Mutations in a minibinder designed against Tdi1

Target, a T6SS immunity protein Tdi1 domain-containing protein from Nocardioides: MPVELLRPATSDDVRGLADWTWLPGLVDQRPLLVTAFADVVLAGDDGLWFLSTVEGSLERCWADLDDLRAALDDVEAQDRFLHAWLVEGAARRGLEPGPGQSYAFTVAPVLGGAFTAANVQVLDSVVALSLNGQLHRQVGTGNPPAW

Starting binder, a 73-residue minibinder: MASLEEILRSLEGMSLEEILAALPEILQARLRSAAGMSSSERQEIYEEIGEFQQEAAREAQRARRRRRRRRRR

In silico complex, binder last:
């Protein structure tokens, strides 16, 4: 079965976003879609925003759903936002997320993990979102680093 | 201060919600311990955090599996 690159957000996914509320503006946005890598598309006041679990960031990227659909017809956008090339690599390794699951990096890139299919695992999406939110809050946020 | 092994053992048997709620303070404490360290020592802390996150994810998955076993349609 082909792995879905993008799917509707579930109530379970919303629970994982609790660990991302430290990002400015997130609490005011409505989750719409989740990628194969547990990144999230959200509706805001002024368009669609993208939560990246790799970068620990929230950026406005599209004006509306039509703009998103048009943008993701482009292969380069599919690789940038959906990691489509890694999905192909992970699928060749026999990794296939079930319902409510996603790919996740085994060692997070912010900790030095490689962008390779060998560094990909399957987790429930709520776990992937929560752990990445906790990690990015501590490593790359506005809280003063202890180091 | 409890070792990461002791902390990971304490997660066994917790619900998913309990595991996820416990992790922020553990992570913060480990990152604070890196303060004033050399760059090679900080990298060792990052590797330790990565290993901890992998094992915590495993335990969180077990906790969800226990909860799913009880769910029905």
């Amino acid at each position: 079965m082909p792995v879905e690159l993008l799917r509707p957000a579930t109530s379970d996914d919303v629970r994982g976003l609790a660990d991302w509320t430290w990002l400015p503006g997130l609490v005011d946005q409505r989750p719409l879609l989740v990628t194969a890598f547990a990144d999230v598309v959200l509706a805001g006041d002024d368009g669609l925003w993208f939560l990246s679990t790799v970068e620990g960031s929230l950026e406005r990227c599209w004006a509306d759903l039509d703009d998103l659909r048009a943008a993701l017809d482009d292969v380069e956008a599919q690789d940038r936002f959906l990691h489509a090339w890694l999905v192909e690599g992970a699928a060749r390794r026999g990794l296939e997320p079930g319902p409510g699951q996603s790919y996740a990096f085994t060692v997070a890139p912010v900790l030095g993990g490689a962008f390779t299919a060998a560094n990909v695992q399957v987790l429930d999406s709520v776990v992937a979102l929560s752990l990445n939110g906790q990690l990015h809050r501590q490593v790359g946020t506005g809280n003063p680093p202890a180091w | 201060m409890a070792s990461l092994e002791e902390i990971l053992r304490s997660l066994e048997g917790m619900s998913l919600e309990e595991i996820l709620a416990a992790l922020p303070e553990i992570l913060q404490a480990r990152l604070r311990s890196a303060a004033g360290m050399s760059s090679s020592e900080r990298q060792e802390i990052y590797e330790e955090i990565g290993e901890f996150q992998q094992e915590a994810a495993r335990e969180a998955q077990r906790a969800r599996r226990r909860r799913r076993r009880r769910r029905r349609r």

The target site comprises a helical stretch from V126 to V139, nearby helical residues D12 and R15, strand residues L123 and D124, and two loops, T106–L111 and N143–W147. Every structure and outcome here is computed, and no binding has been measured. Each design is made from, and compared with, the best so far, called the incumbent. Mutations are always in the binder, whose starting sequence has no reliably modelled position on the target.

1. A2→P + L16→F + P24→A is predicted to be strongly beneficial and becomes the incumbent. The binder now docks, with F16 of helix 2 against target V126, V127 and S130. A24 grazes target Q134 and Q138, while P2, in a loop, makes no lasting contact. A larger hydrophobic group and removal of a helical proline could both help, but their effects are not separated.

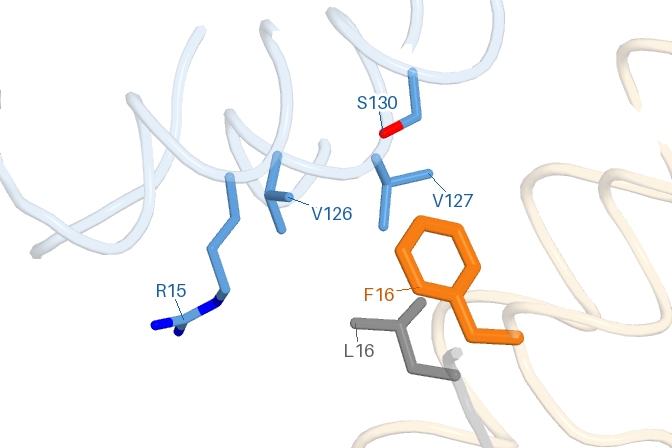
L16→F near target V126, V127 and S130, with the old side chain gray, the new one orange and target residues blue. The close-ups each come from a single predicted structure, whose polar contacts are dashed; the text counts only contacts that most of the models share.

2. Y46→I + A56→W is much less likely to bind, by the model. In helix 3 of the incumbent, Y46 rests on target L111 and A56 skims target L131. The variant has no dependable placement, perhaps because isoleucine lacks the ring's reach or tryptophan crowds the interface.

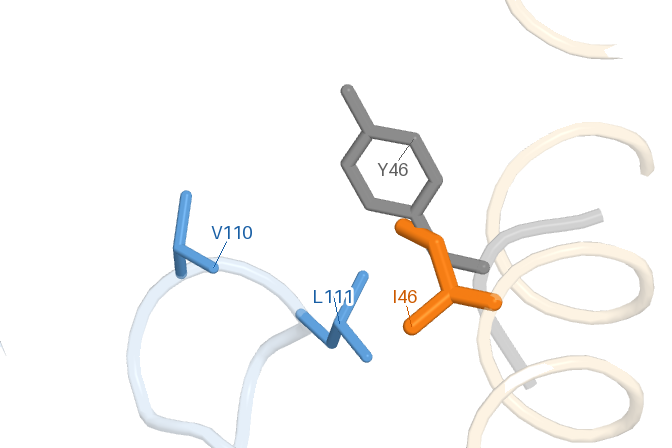
Y46→I near target V110 and L111, with the variant laid onto the incumbent's pose.

3. Q53→N is predicted to be strongly deleterious. Q53, in helix 3, hydrogen-bonds to the backbone of target L131. Asparagine keeps the amide but is one carbon shorter, and the docking becomes uncertain, suggesting that reach matters here.

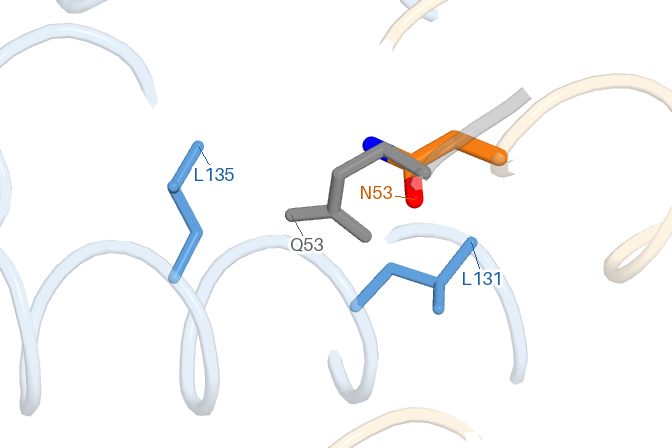
Q53→N near target L131 and L135.

4. L23→A + Q28→L + Q53→H makes binding far less likely in the model, with no clear docking. In helix 2, L23 and Q28 lightly touch target L131 and Q138, respectively. Replacing the hydrogen-bonding Q53 is a plausible cause, given design 3, but the other mutations may contribute.

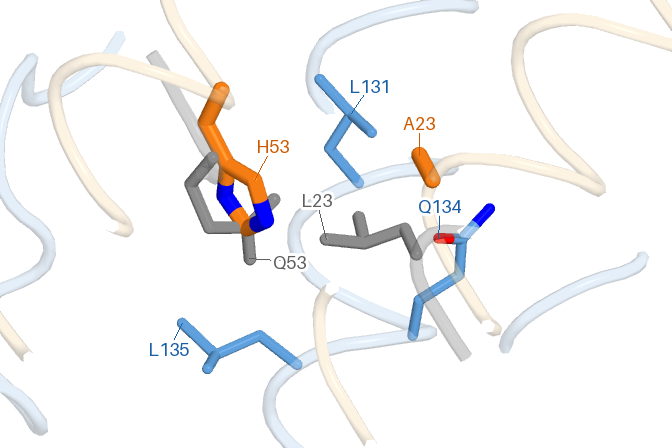
Q53→H and L23→A near target L131, Q134 and L135.

5. Q43→R + I49→L is predicted to be highly beneficial, and both helix 3 mutations are carried forward. Q43 has no stable contact, whereas R43 lies against target P145 and hydrogen-bonds to the backbone of A146. L49 meets target L111, as I49 does. Binder L20 gains packing on target L131, and Q53 gains hydrogen bonds to the backbone of target T106 and A108. Arginine's length may secure the terminal loop, although neither mutation is tested alone.

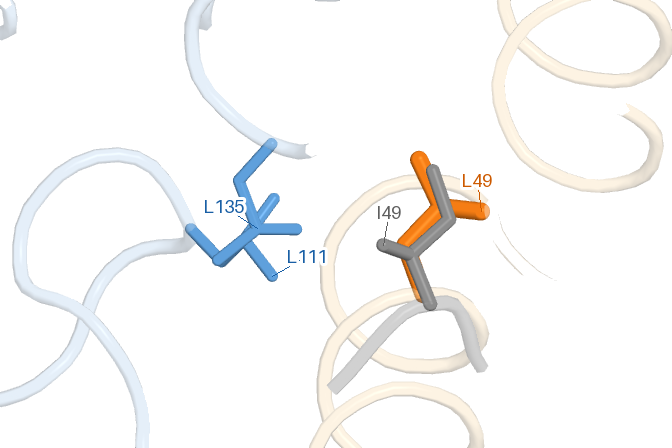
I49→L near target L111 and L135.

6. L27→I + Y46→L + Q61→H is far less likely to bind, by the model, and cannot be placed reliably. In the incumbent, L27 of helix 2 covers target L135 and Q138, and Y46 now spans target L111, P144, P145 and W147. Q61, in helix 3, packs against target L123 and D124 and hydrogen-bonds to the D124 backbone. Disturbing any of these patches could explain the result.

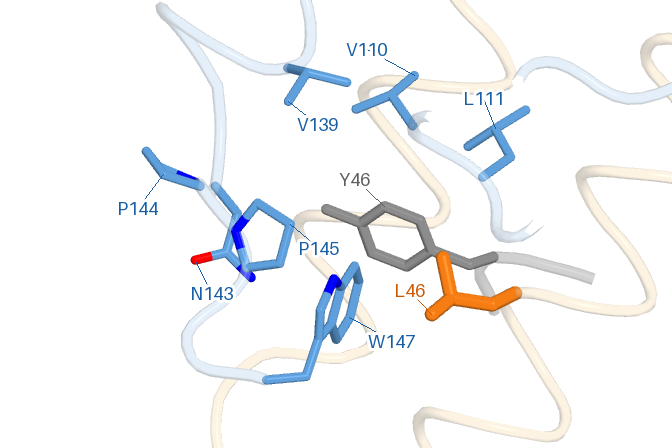
Y46→L near target L111, P144, P145 and W147.

7. R42→M + Q54→E is predicted to be severely deleterious, leaving the binding mode unresolved. In helix 3, R42 hydrogen-bonds to the backbone of target N143, and Q54 lies on target T106 and V107. Methionine lacks arginine's donor groups, and glutamate brings charge to a partly hydrophobic patch; either may be responsible.

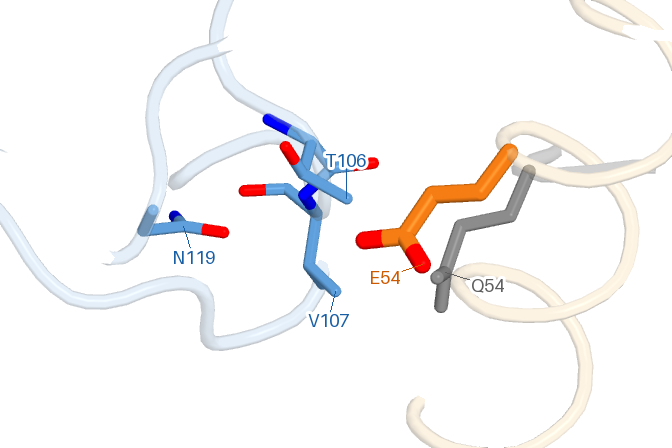
Q54→E near target T106 and V107, with the variant laid onto the incumbent's pose.

8. Q61→G sharply lowers the modelled likelihood of binding. It removes the side chain that meets target L123 and D124, and the binder no longer docks convincingly. Glycine's poor helix propensity may add to the loss.

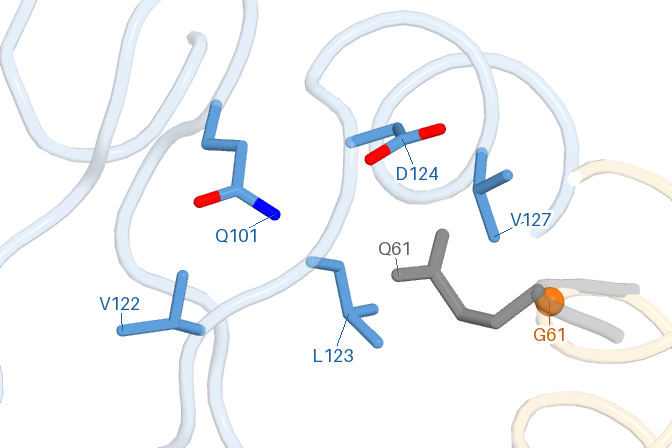
Q61→G near target L123 and D124, with the variant laid onto the incumbent's pose.

9. L49→K is predicted to be strongly deleterious. Lysine replaces a hydrophobic partner of target L111, and no reliable complex emerges. A charge is probably costly against this nonpolar part of the loop.

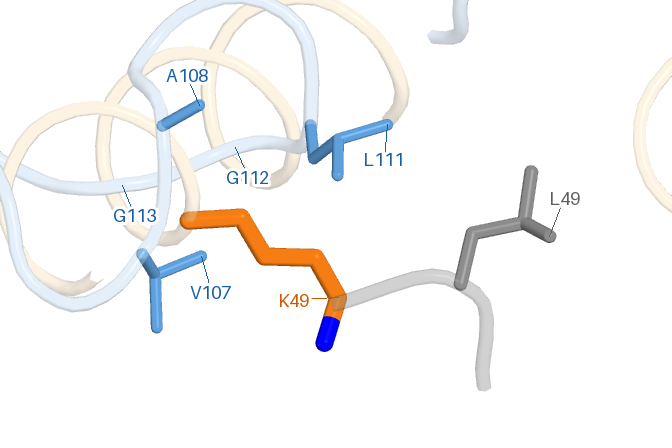
L49→K near target V107, A108 and L111, with the variant laid onto the incumbent's pose.

10. Y46→G + R68→L is much less likely to bind, by the model. The binder still docks, but G46 only brushes target L111 and W147, and L68, late in helix 3, loses arginine's salt bridge to target D124. Binder A24 gains packing and L31 shifts from target Q138 to W147, while F16 and A60 lose target V126 and V127, respectively. Losing the ring, the charge or both may account for the decline.

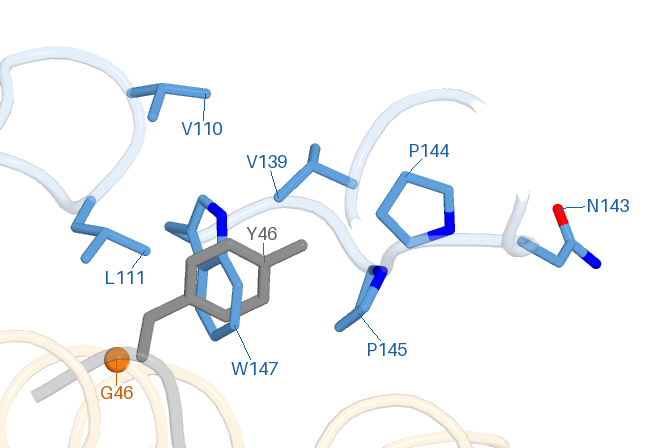
Y46→G near target L111, P144, P145 and W147.

11. A24→Y + Q28→H has a strongly deleterious predicted effect, and the docking becomes unclear. Both original residues only graze the target, A24 at Q134 and Q138, and Q28 at Q138. There may be too little room for rings here, though these light contacts do not settle the cause.

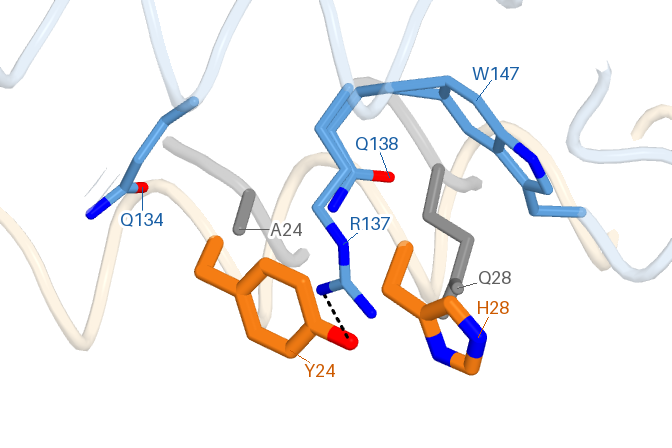
A24→Y and Q28→H near target Q134, R137 and Q138.

12. R43→M + Q61→K is far less likely to bind, by the model, and has no trustworthy placement. Methionine cannot reproduce the hydrogen bond from R43 to target A146. Lysine might seem suited to acidic target D124, but it cannot mimic the amide with which Q61 meets that backbone. Their separate effects are unknown.

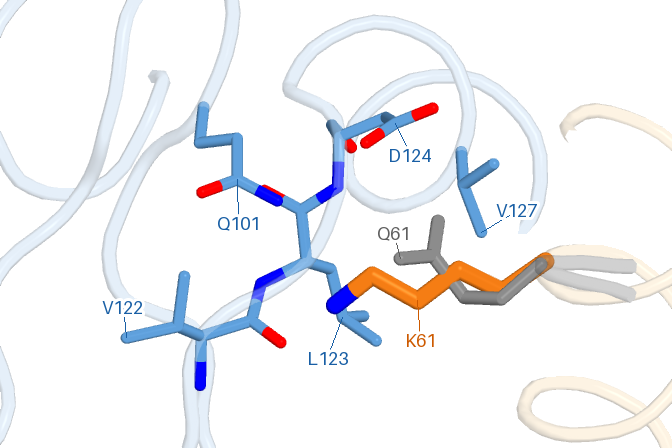
Q61→K near target L123 and D124, with the variant laid onto the incumbent's pose.

13. A24→V + S39→K + L49→M is predicted to be highly deleterious. The mutations alter light contacts from A24 to target Q134 and Q138 and from S39, in helix 3, to target P145, plus the packing of L49 on target L111. The variant does not dock reliably, and the contacts identify no single cause.

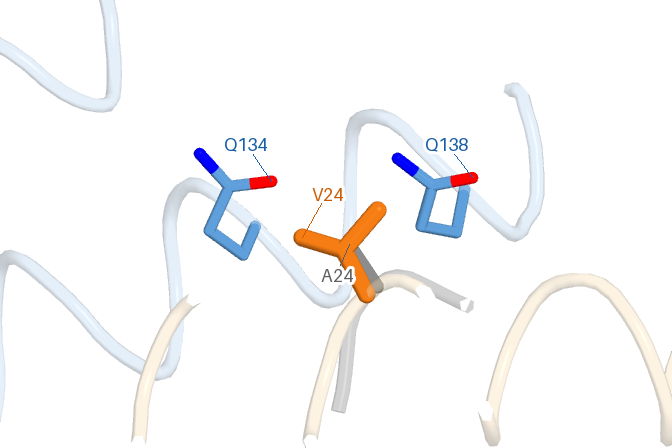
A24→V near target Q134 and Q138.

14. L20→A + A24→V leaves binding much less likely in the model, with no settled orientation. Alanine removes most of the helix 2 side chain covering target S130 and L131. Valine, shared with design 13, is less suited to a helix than alanine and may also contribute.

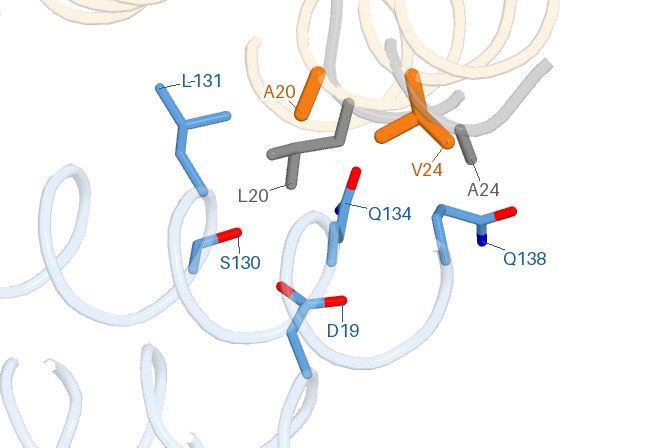
L20→A and A24→V near target S130, L131, Q134 and Q138.

15. E17→Q + A56→V is predicted to be neutral and is not adopted. Position 17, in helix 2, has no persistent contact before or after, and V56 skims target L131 as A56 does. Binder Q61 gains packing on target V127, while F16, A60 and R64 each lose some. These peripheral positions appear to tolerate modest changes.

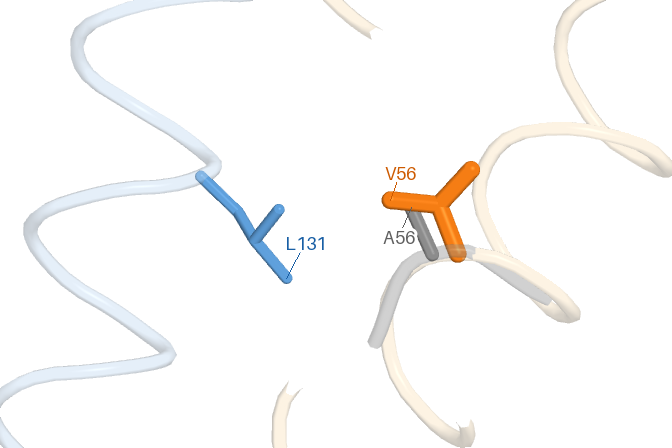
A56→V near target L131.

16. Q61→N is predicted to be strongly deleterious. N61 retains contact with target L123 and the hydrogen bond to the D124 backbone, but no longer packs against D124. Binder R65 gains a salt bridge to D124, and F16 loses target V126. As with glycine, the shorter side chain may fit less fully, although these small shifts do not readily explain so large a drop.

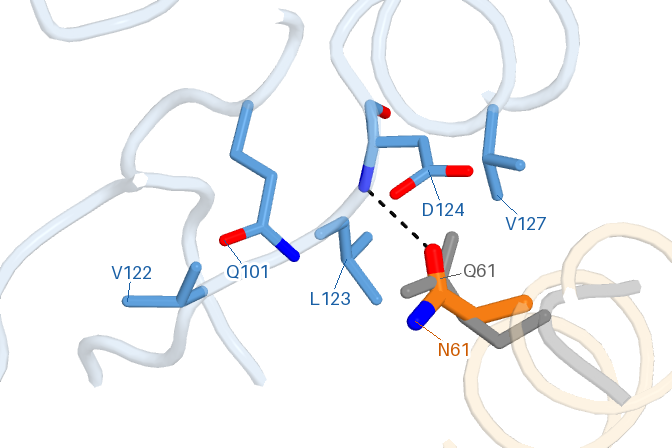
Q61→N near target L123 and D124.

17. F16→Y is much less likely to bind, by the model. Y16 stays on target V127 and hydrogen-bonds to S130, but gives up packing on V126 and S130. Binder Q53 and R64 also lose packing on target L111 and V127, respectively. The hydroxyl may displace the ring from a valine-rich patch.

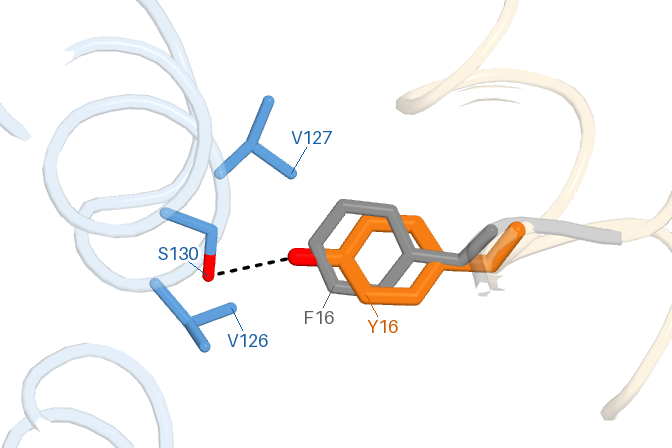
F16→Y near target V126, V127 and S130.

18. L23→F is predicted to be beneficial and becomes the incumbent. Where leucine just reaches target L131, phenylalanine lies across L131, Q134 and L135, and binder A24 settles against Q134. The broader ring probably fills unused space, outweighing the loss of F16 and R64 packing on target S130 and V127, and of the Q53 hydrogen bond to target T106.

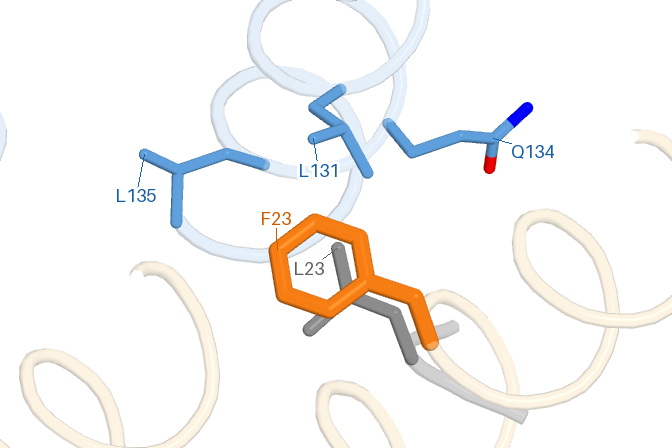
L23→F near target L131, Q134 and L135.

Design 18 is the best overall, carrying A2→P + L16→F + L23→F + P24→A + Q43→R + I49→L. Its interface is confidently modelled, and it is predicted to be far more likely to bind than the start.

Final binder: MPSLEEILRSLEGMSFEEILAAFAEILQARLRSAAGMSSSERREIYEELGEFQQEAAREAQRARRRRRRRRRR

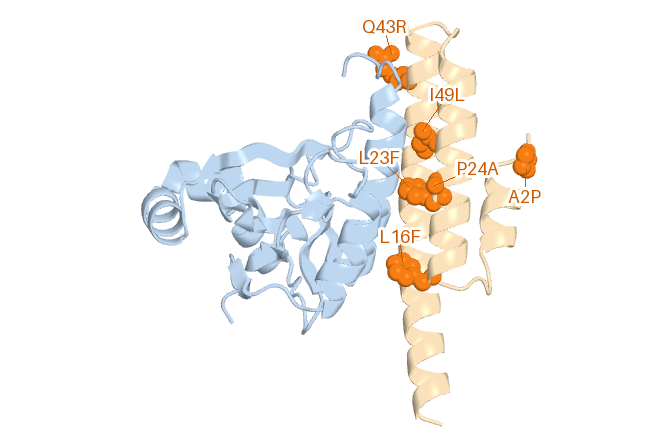
The final complex, with the target pale blue, the binder pale orange and side chains that differ from the start as orange spheres.

The predictions favor a hydrophobic face on binder helix 2 along the target's V126–V139 stretch. It comprises phenylalanine at 16 and 23 and leucine at 20, 27 and 31, with a small alanine at 24. Helix 3 addresses the target loops: L49 and Y46 cover L111, the tyrosine extends to P144, P145 and W147, and Q54 rests on T106 and V107.

Long polar side chains are favored where the target offers its backbone, with binder R42, R43, Q53 and Q61 bonding to target N143, A146, A108 and D124, respectively. In the final model, binder R64 also forms salt bridges with target D12 and D124, and E17 with target R15.

Single mutations argue against shortening Q53 or Q61, placing lysine at 49, or adding a hydroxyl to F16. With less certainty, because the mutations come in combination, the predictions also disfavor removing the ring at 46, enlarging A24, trimming L20, or replacing the arginines at 42 and 43.